Mutational analysis of a minibinder designed against RecX

The target is the regulatory protein RecX from Cohnella.

Target sequence: MARQGYVNDAMFAQRFAEQRVSGQKKGSRLVRQELMQRGVDKREIDEAIKGIDEDAERSAALALALKRWPSVKGKSERERQMKLMNILLRRGFPGAAAREAVRKASEAAADAEEWDAPEEPYEEDGLD

Starting binder sequence: SLKEALIELLKEGSREYIKSYVRFLIYFSKEMPDEEFLNVAKDLAKKVKKEGDSKEDKKVVKILEKLIKETEKKIAAAQ

The predicted pose of the binder on its target:
């Protein structure tokens, strides 16, 4: 129900896409679906998607991956990675962005666990 | 950017997972030591001290203090 004459569809689609990617951490595939549901013409949708900053999309995918990683349960790191990958794909992120985000989140988690080992400084403070 | 994502996570992420988010901060501070990450670590340690006094909170503060010391050392060595 885009109102004719108050905001052209191209401007609406562009602002919509920017807000959804940066503000709601949605990937371009989902943004396309939402614009289609709002009745935006295919040409304006294509232009809006083309105008999405790739770095902004990659950052959104990483932000979501980092946010969701600790809540994703699995028997192995591989299983957790696959679950997180599915979450990102369902959020509309392209496969390359989703794969990179999952890789970075899992790498950060694995390395940080070594730093968080119980023998870190001042374990004696916890003995009281 | 990575910095922006991590800062947002520490500000807006669930408190339930604060330890995991601190672990991410440690990892990325090690990969690229940076004054902004240092400031985030300092602010978070202050916030945790102010908001809680549990054994878990004290452990988080100790981890952050270690991170701060090591990051300061790395930044100084790079100059």
């Amino acid at each position: 129900m885009a109102r004719q004459g108050y905001v052209n569809d191209a401007m609406f689609a562009q602002r919509f896409a920017e807000q959804r990617v940066s503000g709601q951490k949605k990937g371009s595939r989902l943004v396309r679906q939402e614009l289609m549901q709002r009745g935006v013409d295919k040409r304006e949708i294509d232009e809006a998607i083309k105008g999405i900053d790739e770095d902004a999309e990659r950052s959104a995918a990483l932000a979501l991956a980092l946010k969701r990683w600790p809540s994703v349960k699995g028997k192995s790191e591989r299983e957790r990675q696959m679950k997180l990958m599915n979450i990102l794909l369902r959020r509309g992120f392209p496969g390359a962005a989703a794969r990179e985000a999952v890789r970075k989140a899992s790498e950060a988690a694995a390395d940080a666990e070594e730093w968080d080992a119980p023998e870190e400084p001042y374990e004696e403070d916890g003995l009281d | 950017s990575l910095k922006e994502a991590l800062i947002e996570l520490l500000k807006e992420g669930s408190r339930e997972y604060i330890k995991s988010y601190v672990r991410f901060l440690i990892y990325f501070s090690k990969e690229m030591p940076d004054e902004e990450f240092l400031n985030v670590a300092k602010d978070l340690a202050k916030k945790v001290k102010k908001e809680g006094d549990s054994k878990e909170d004290k452990k988080v503060v100790k981890i952050l203090e270690k991170l701060i010391k090591e990051t300061e050392k790395k930044i100084a060595a790079a100059q």

All structures and binding effects described here are predicted by computation, and none has been measured.

The starting binder serves as the initial reference. Design 1 mutates its leucine 2 to valine, at a position in helix 1 that rests against target Leu62. The mutation is predicted to enhance affinity, and the design becomes the reference. Val2 still meets target Leu62 while the binding pose shifts, so the shorter side chain may let the helix settle more favorably.

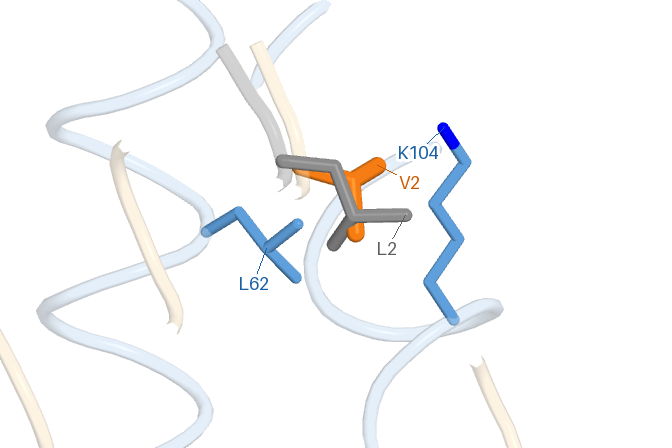
Leucine 2 to valine near target Leu62 and Lys104, with the old side chain gray, the new one orange and target residues blue. Here and below, any dashes link polar atoms that lie close in one sampled model; the text follows the consensus of the predictions, so the two can differ.

Design 2 combines glutamate 4 to aspartate, lysine 30 to isoleucine and glutamate 65 to glutamine. Only Lys30 has a steady contact in the reference, a salt bridge to target Asp111. The mutations are expected to weaken the complex greatly and are dropped. No reliable binding mode emerges. Loss of the charge pair is a plausible cause, although the other two mutations may contribute.

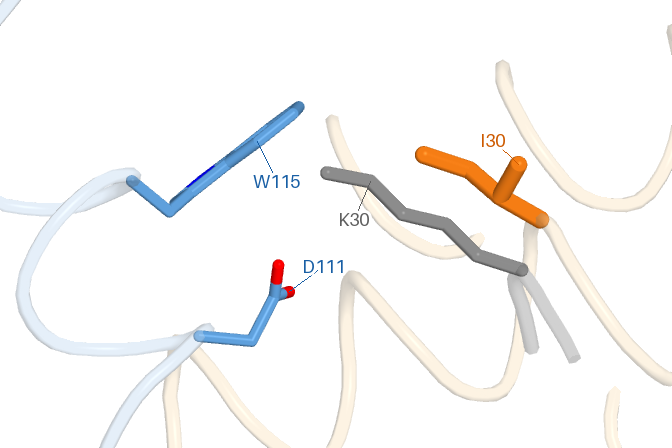
Lysine 30 to isoleucine, overlaid on the reference pose, with target Asp111 and Trp115.

Design 3 changes arginine 23 to alanine and tyrosine 27 to isoleucine, both in helix 2. Arg23 lies against target Ala112 and forms a salt bridge with target Asp116, while Tyr27 hydrogen-bonds to target Glu107 and covers target Ala108 and Asp111. The computed verdict is strongly detrimental, and the reference stands. The binder cannot be placed with confidence, perhaps because two neighboring helical turns lose both polar groups and contact surface.

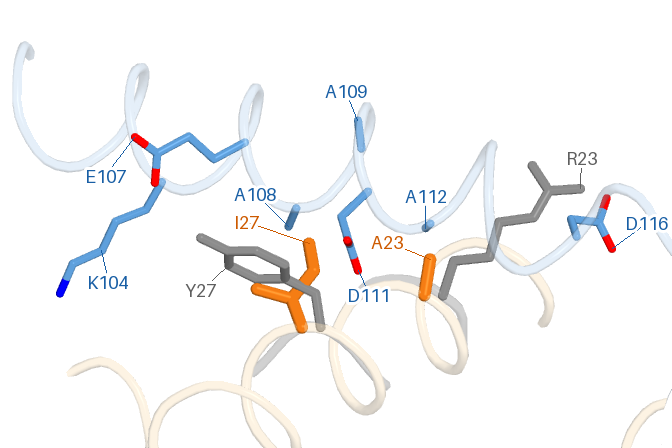
Arginine 23 to alanine and tyrosine 27 to isoleucine, overlaid on the reference pose, with target Glu107, Asp111, Ala112 and Asp116.

Design 4 pairs leucine 9 to valine with tyrosine 27 to histidine. Leu9 contacts target Leu66 and Lys67, and Tyr27 spans target Glu107, Ala108 and Asp111. Predicted binding improves, and both mutations enter the reference. Val9 keeps the leucine's partners and adds target Ala63. His27 stays against target Ala108 and hydrogen-bonds to target Asp111 in place of Glu107. Smaller side chains may fit both sites more closely, but their contributions cannot be separated.

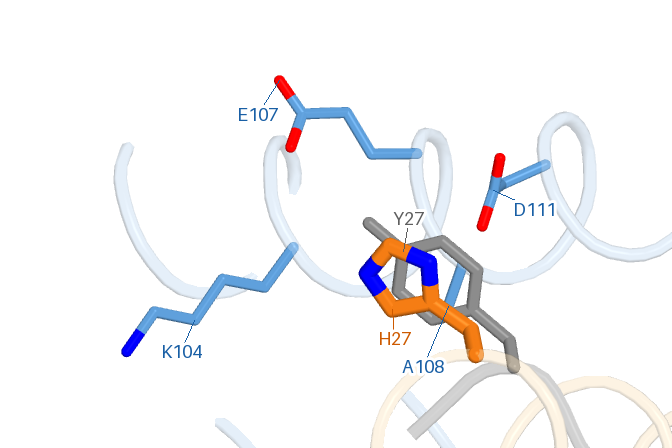
Tyrosine 27 to histidine beside target Glu107, Ala108 and Asp111.

Design 5 introduces valine 9 to tyrosine, lysine 30 to histidine and lysine 58 to arginine. Val9 sits against target Ala63, Leu66 and Lys67, Lys30 pairs with target Asp111, and Lys58 has no stable partner. The set is predicted to reduce affinity sharply and is discarded. The model yields no dependable complex. Tyrosine may be too bulky for a site that accommodates valine and leucine, and a mostly neutral histidine would poorly replace the lysine's charge.

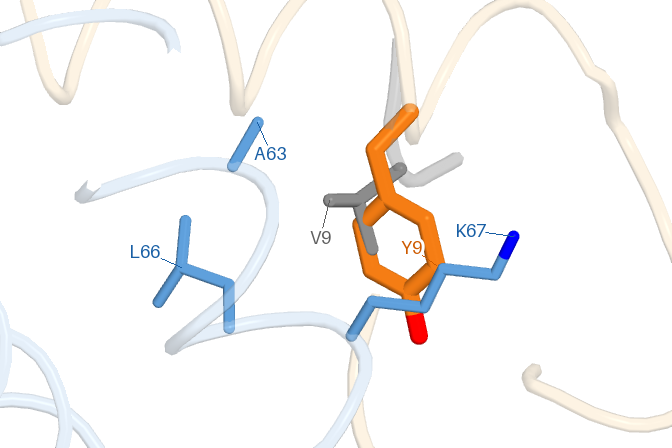
Valine 9 to tyrosine, overlaid on the reference pose, with target Ala63, Leu66 and Lys67.

Design 6 makes one mutation, tyrosine 17 to proline, in a binder loop where the ring lies against target Pro70 and Ser71. This is expected to weaken the complex severely and is not retained. The binder's position becomes uncertain. Proline removes the broad aromatic surface and restricts the backbone, either of which could unsettle this contact.

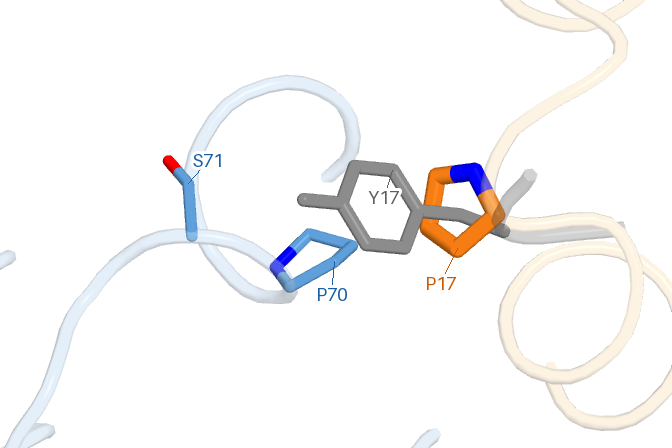
Tyrosine 17 to proline beside target Pro70 and Ser71.

Design 7 carries tyrosine 21 to histidine, lysine 59 to serine, lysine 66 to arginine and leucine 67 to isoleucine. Tyr21 hydrogen-bonds to the backbone of target Lys67 and leans on target Pro70. Binder Lys66 contacts target Trp115, binder Leu67 grazes it, and Lys59 has no steady contact. The prediction is strongly unfavorable, leaving the reference unchanged. No trustworthy pose is found. Histidine may be too short to reach the target backbone, though it is only one of four suspects.

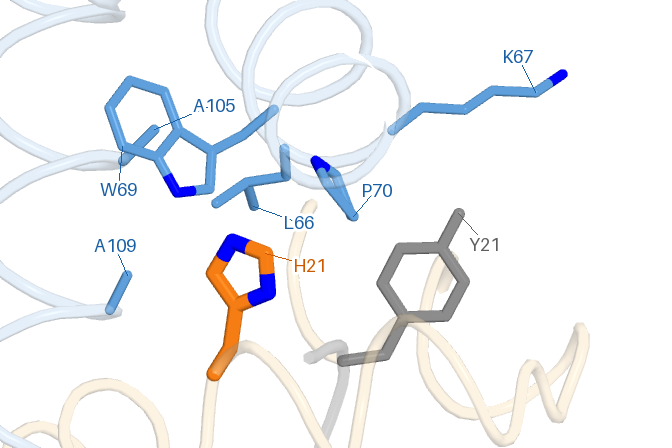
Tyrosine 21 to histidine, overlaid on the reference pose, with target Leu66, Lys67, Trp69 and Pro70.

Design 8 mutates arginine 23 to methionine, histidine 27 to asparagine and phenylalanine 28 to tryptophan. Arg23 and His27 bond to target Asp116 and Asp111, respectively, and Phe28 contacts target Leu66 and Ala108. Modelled binding deteriorates greatly, and the mutations are set aside. The complex is left poorly defined. Tryptophan could crowd the hydrophobic patch, and asparagine lacks the ring that covers target Ala108.

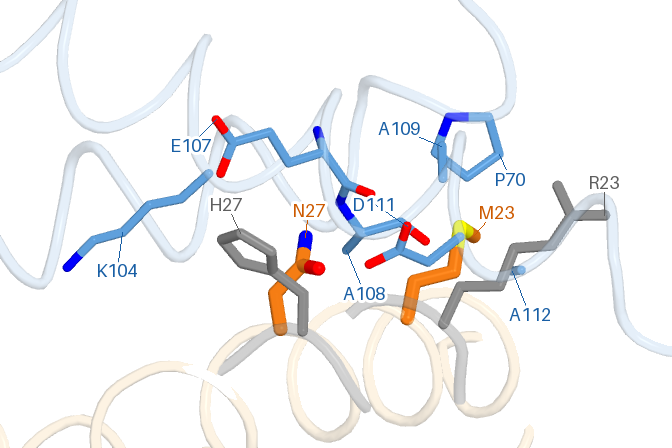
Arginine 23 to methionine and histidine 27 to asparagine, with target Ala108, Asp111 and Ala112.

Design 9 combines arginine 23 to isoleucine, phenylalanine 24 to methionine and isoleucine 63 to leucine. Arg23 contacts target Ala112 and Asp116, Phe24 nestles among target Leu66, Trp69, Ala108 and Ala109, and Ile63 brushes target Trp115 and Asp116. The set is predicted to roughly preserve affinity, and the reference is kept. Ile23 retains both neighbors without the salt bridge, Met24 trades target Ala109 for Pro70, and Leu63 rests on target Trp115. Nonpolar contact apparently suffices here, although gains and losses could be cancelling.

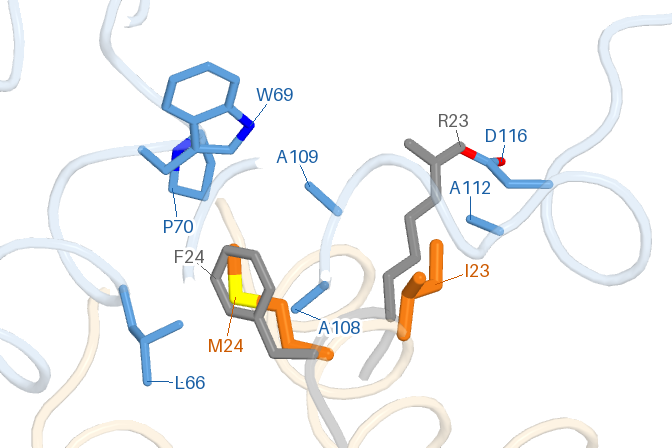
Phenylalanine 24 to methionine and arginine 23 to isoleucine, with target Leu66, Trp69, Pro70, Ala112 and Asp116.

Design 10 changes tyrosine 17 to isoleucine, lysine 55 to phenylalanine and isoleucine 63 to threonine. Tyr17 covers target Pro70 and Ser71, Lys55 has no lasting contact, and Ile63 lightly meets target Trp115 and Asp116. The complex is expected to weaken greatly, so none is carried forward. Ile17 only grazes target Lys67, and Phe55 and Thr63 find no steady partner. The pose shifts, costing Tyr21 its hydrogen bond, Arg23 its salt bridge and Phe24 its contact with target Trp69. Together with design 6, this suggests that the Tyr17 ring helps position the binder.

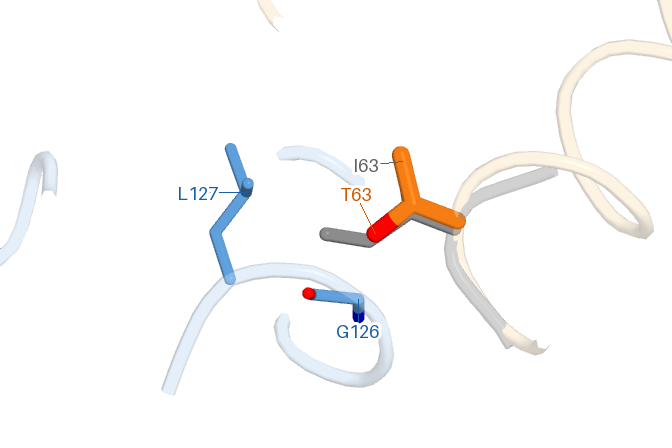
Isoleucine 63 to threonine, with the reference binder overlaid on the new pose, near target Gly126 and Leu127.

Design 11 introduces glutamate 8 to serine, glutamate 12 to aspartate and serine 20 to glutamine. Glu8 forms a salt bridge with target Lys25, Glu12 skims target Lys67, and Ser20 contacts target Pro70. The computed verdict is beneficial, and all three join the reference. Ser8 lies only loosely against target Lys25 and Ala63, while Asp12 and Gln20 keep their predecessors' partners. The contacts do not explain the gain, but the salt bridge appears dispensable.

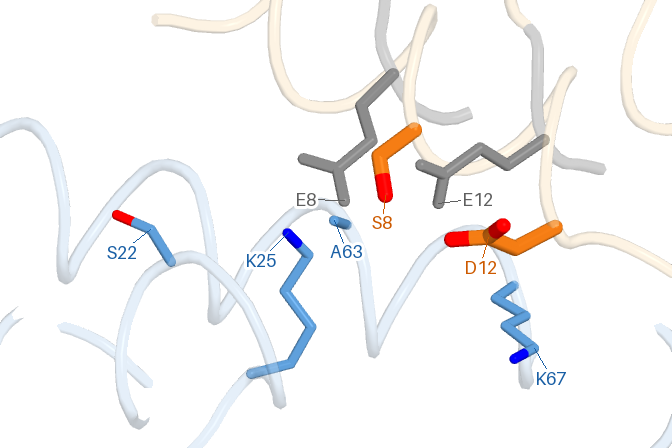
Glutamate 8 to serine and glutamate 12 to aspartate, with target Lys25, Ala63 and Lys67.

Design 12 pairs serine 8 to glutamine with isoleucine 26 to leucine. Ser8 is in marginal contact with target Lys25 and Ala63, and Ile26 rests on target Trp115. Predicted binding deteriorates, and neither mutation is kept. Gln8 now lies against target Ala63, and Leu26 still meets target Trp115. Position 8 may prefer a short side chain, consistent with design 11, but the change in branching at position 26 could also be responsible.

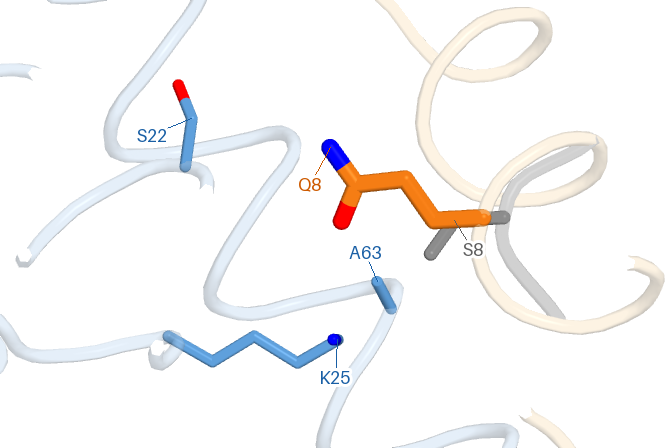
Serine 8 to glutamine near target Ser22, Lys25 and Ala63.

Design 13 mutates only lysine 74 to arginine, a helix 4 position with no steady target contact. The mutation is predicted to reduce affinity sharply, and the reference stands. Arg74 also stays clear of the target, yet the pose shifts. Ser8 gains a hydrogen bond to target Lys25 and Asp12 a salt bridge to target Lys67, while Leu6 leaves target Leu66 and Tyr17 leaves target Pro70 and Ser71. The new polar links seem not to repay the lost packing, and why this mutation moves the binder is unclear.

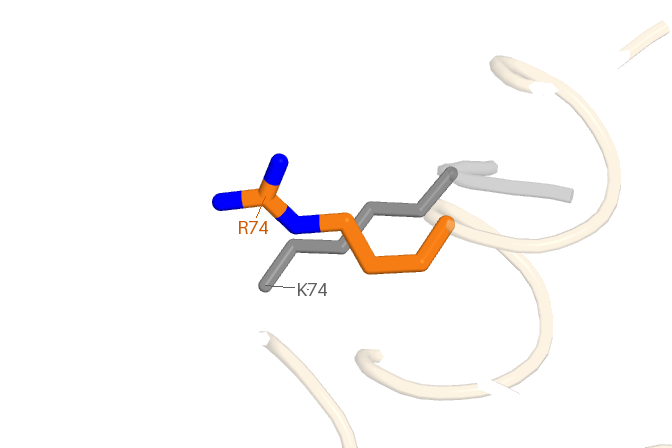
Lysine 74 to arginine, with the reference binder overlaid on the new pose and no target residue close enough to draw.

Design 14 combines serine 1 to histidine and arginine 23 to leucine. Ser1 makes a backbone hydrogen bond to target Ser59, and Arg23 contacts target Ala112 and pairs with target Asp116. The mutations are expected to weaken the complex and are dropped. His1 keeps the hydrogen bond and lies against target Asp55, Arg58 and Ser59, while Leu23 keeps its neighbors without the charge pair. Elsewhere, Ala5 engages target Ser59, Lys19 pairs with target Asp116, and Leu6 loses target Leu66. Since design 9 tolerates a nonpolar residue 23, rearrangement of helix 1 may be the greater cost.

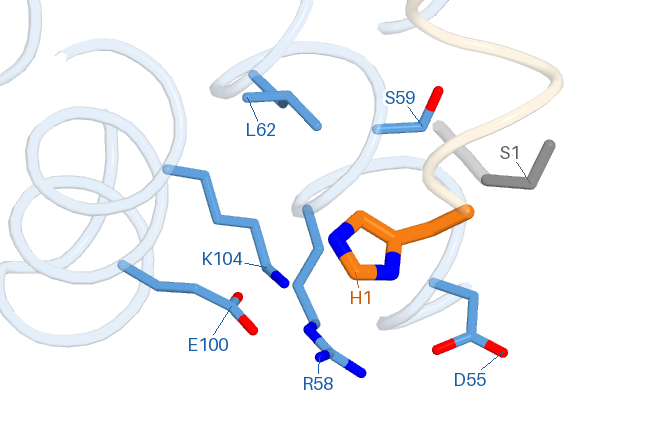
Serine 1 to histidine near target Asp55, Arg58, Ser59 and Leu62.

Design 15 carries arginine 23 to lysine, proline 33 to threonine, valine 40 to isoleucine and lysine 74 to arginine. Of the original residues, only Arg23 steadily engages the target, at Ala112 and Asp116. The prediction is favorable, and all four mutations enter the reference. Lys23 keeps both neighbors without a salt bridge, and the other three remain off the interface. Ser8 gains a hydrogen bond to target Lys25, while binder Leu6 and Lys66 lose target Leu66 and Trp115, respectively. These contacts offer no clear explanation, and comparison with design 13 suggests that the effect of Arg74 depends on the surrounding sequence.

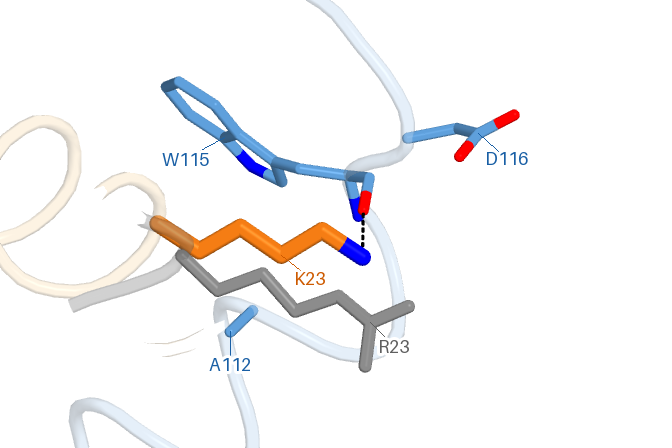
Arginine 23 to lysine beside target Ala112, Trp115 and Asp116.

Design 16 introduces phenylalanine 24 to tryptophan, isoleucine 26 to valine, phenylalanine 28 to aspartate and isoleucine 63 to methionine. Both phenylalanines contact target Leu66 and Ala108, with Phe24 also reaching target Trp69 and Ala109, and Phe28 target Lys104. Ile26 grazes target Trp115, and Ile63 meets target Ala117 and Pro118. Modelled binding deteriorates greatly, and the set is discarded. No reliable arrangement is obtained. Aspartate would put a charge against a hydrophobic patch, and tryptophan may overfill a site that accepts phenylalanine or methionine.

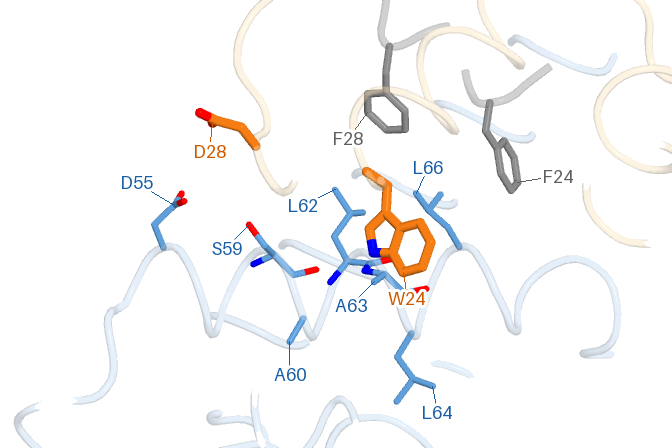
Phenylalanine 24 to tryptophan and phenylalanine 28 to aspartate, overlaid on the reference pose, with target Leu62, Ala63 and Leu66.

Design 15 is the best overall, combining its own mutations with those of designs 1, 4 and 11. Its interface is modelled with confidence, and its predicted binding is far better than that of the starting binder.

Final binder sequence: SVKEALISVLKDGSREYIKQYVKFLIHFSKEMTDEEFLNIAKDLAKKVKKEGDSKEDKKVVKILEKLIKETEKRIAAAQ

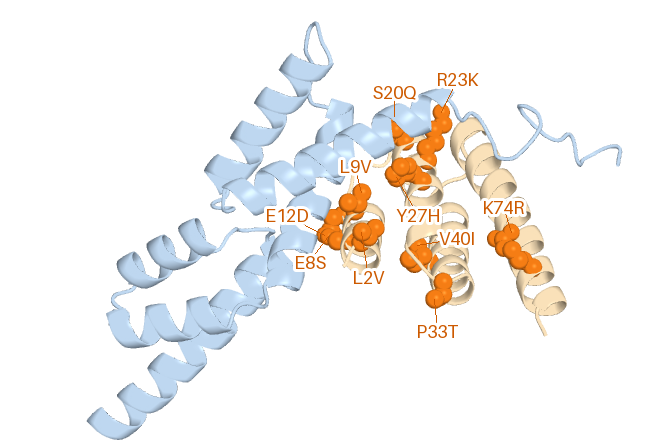
The final complex, with the target pale blue, the binder pale orange and side chains that differ from the start as orange spheres.

The predictions favor compact nonpolar residues in binder helix 1, with Val2, Ala5 and Val9 along target Leu62, Ala63 and Leu66, and a small polar Ser8 near target Lys25. They favor tyrosines at binder positions 17 and 21 against target Pro70, the latter bonding to the backbone of target Lys67. Phe24 and Phe28 cover the hydrophobic surface around target Leu66 and Ala108, with methionine apparently tolerated at position 24. Position 27 suits a hydrogen-bonding ring such as histidine beside target Asp111, and position 23 accepts lysine against target Ala112 and Asp116 without needing a salt bridge.

The predictions disfavor replacing Tyr17 with proline. Less certainly, because these mutations occur only in combinations, they disfavor bulky rings at position 9, tryptophan at 24 or 28, a charge at 28, and loss of the ring at 27. Both designs that replace Lys30 also fare poorly, although its salt bridge is not among the final contacts. Overall, preserving close-fitting hydrophobic and aromatic contacts appears to matter more to predicted binding than adding charge pairs.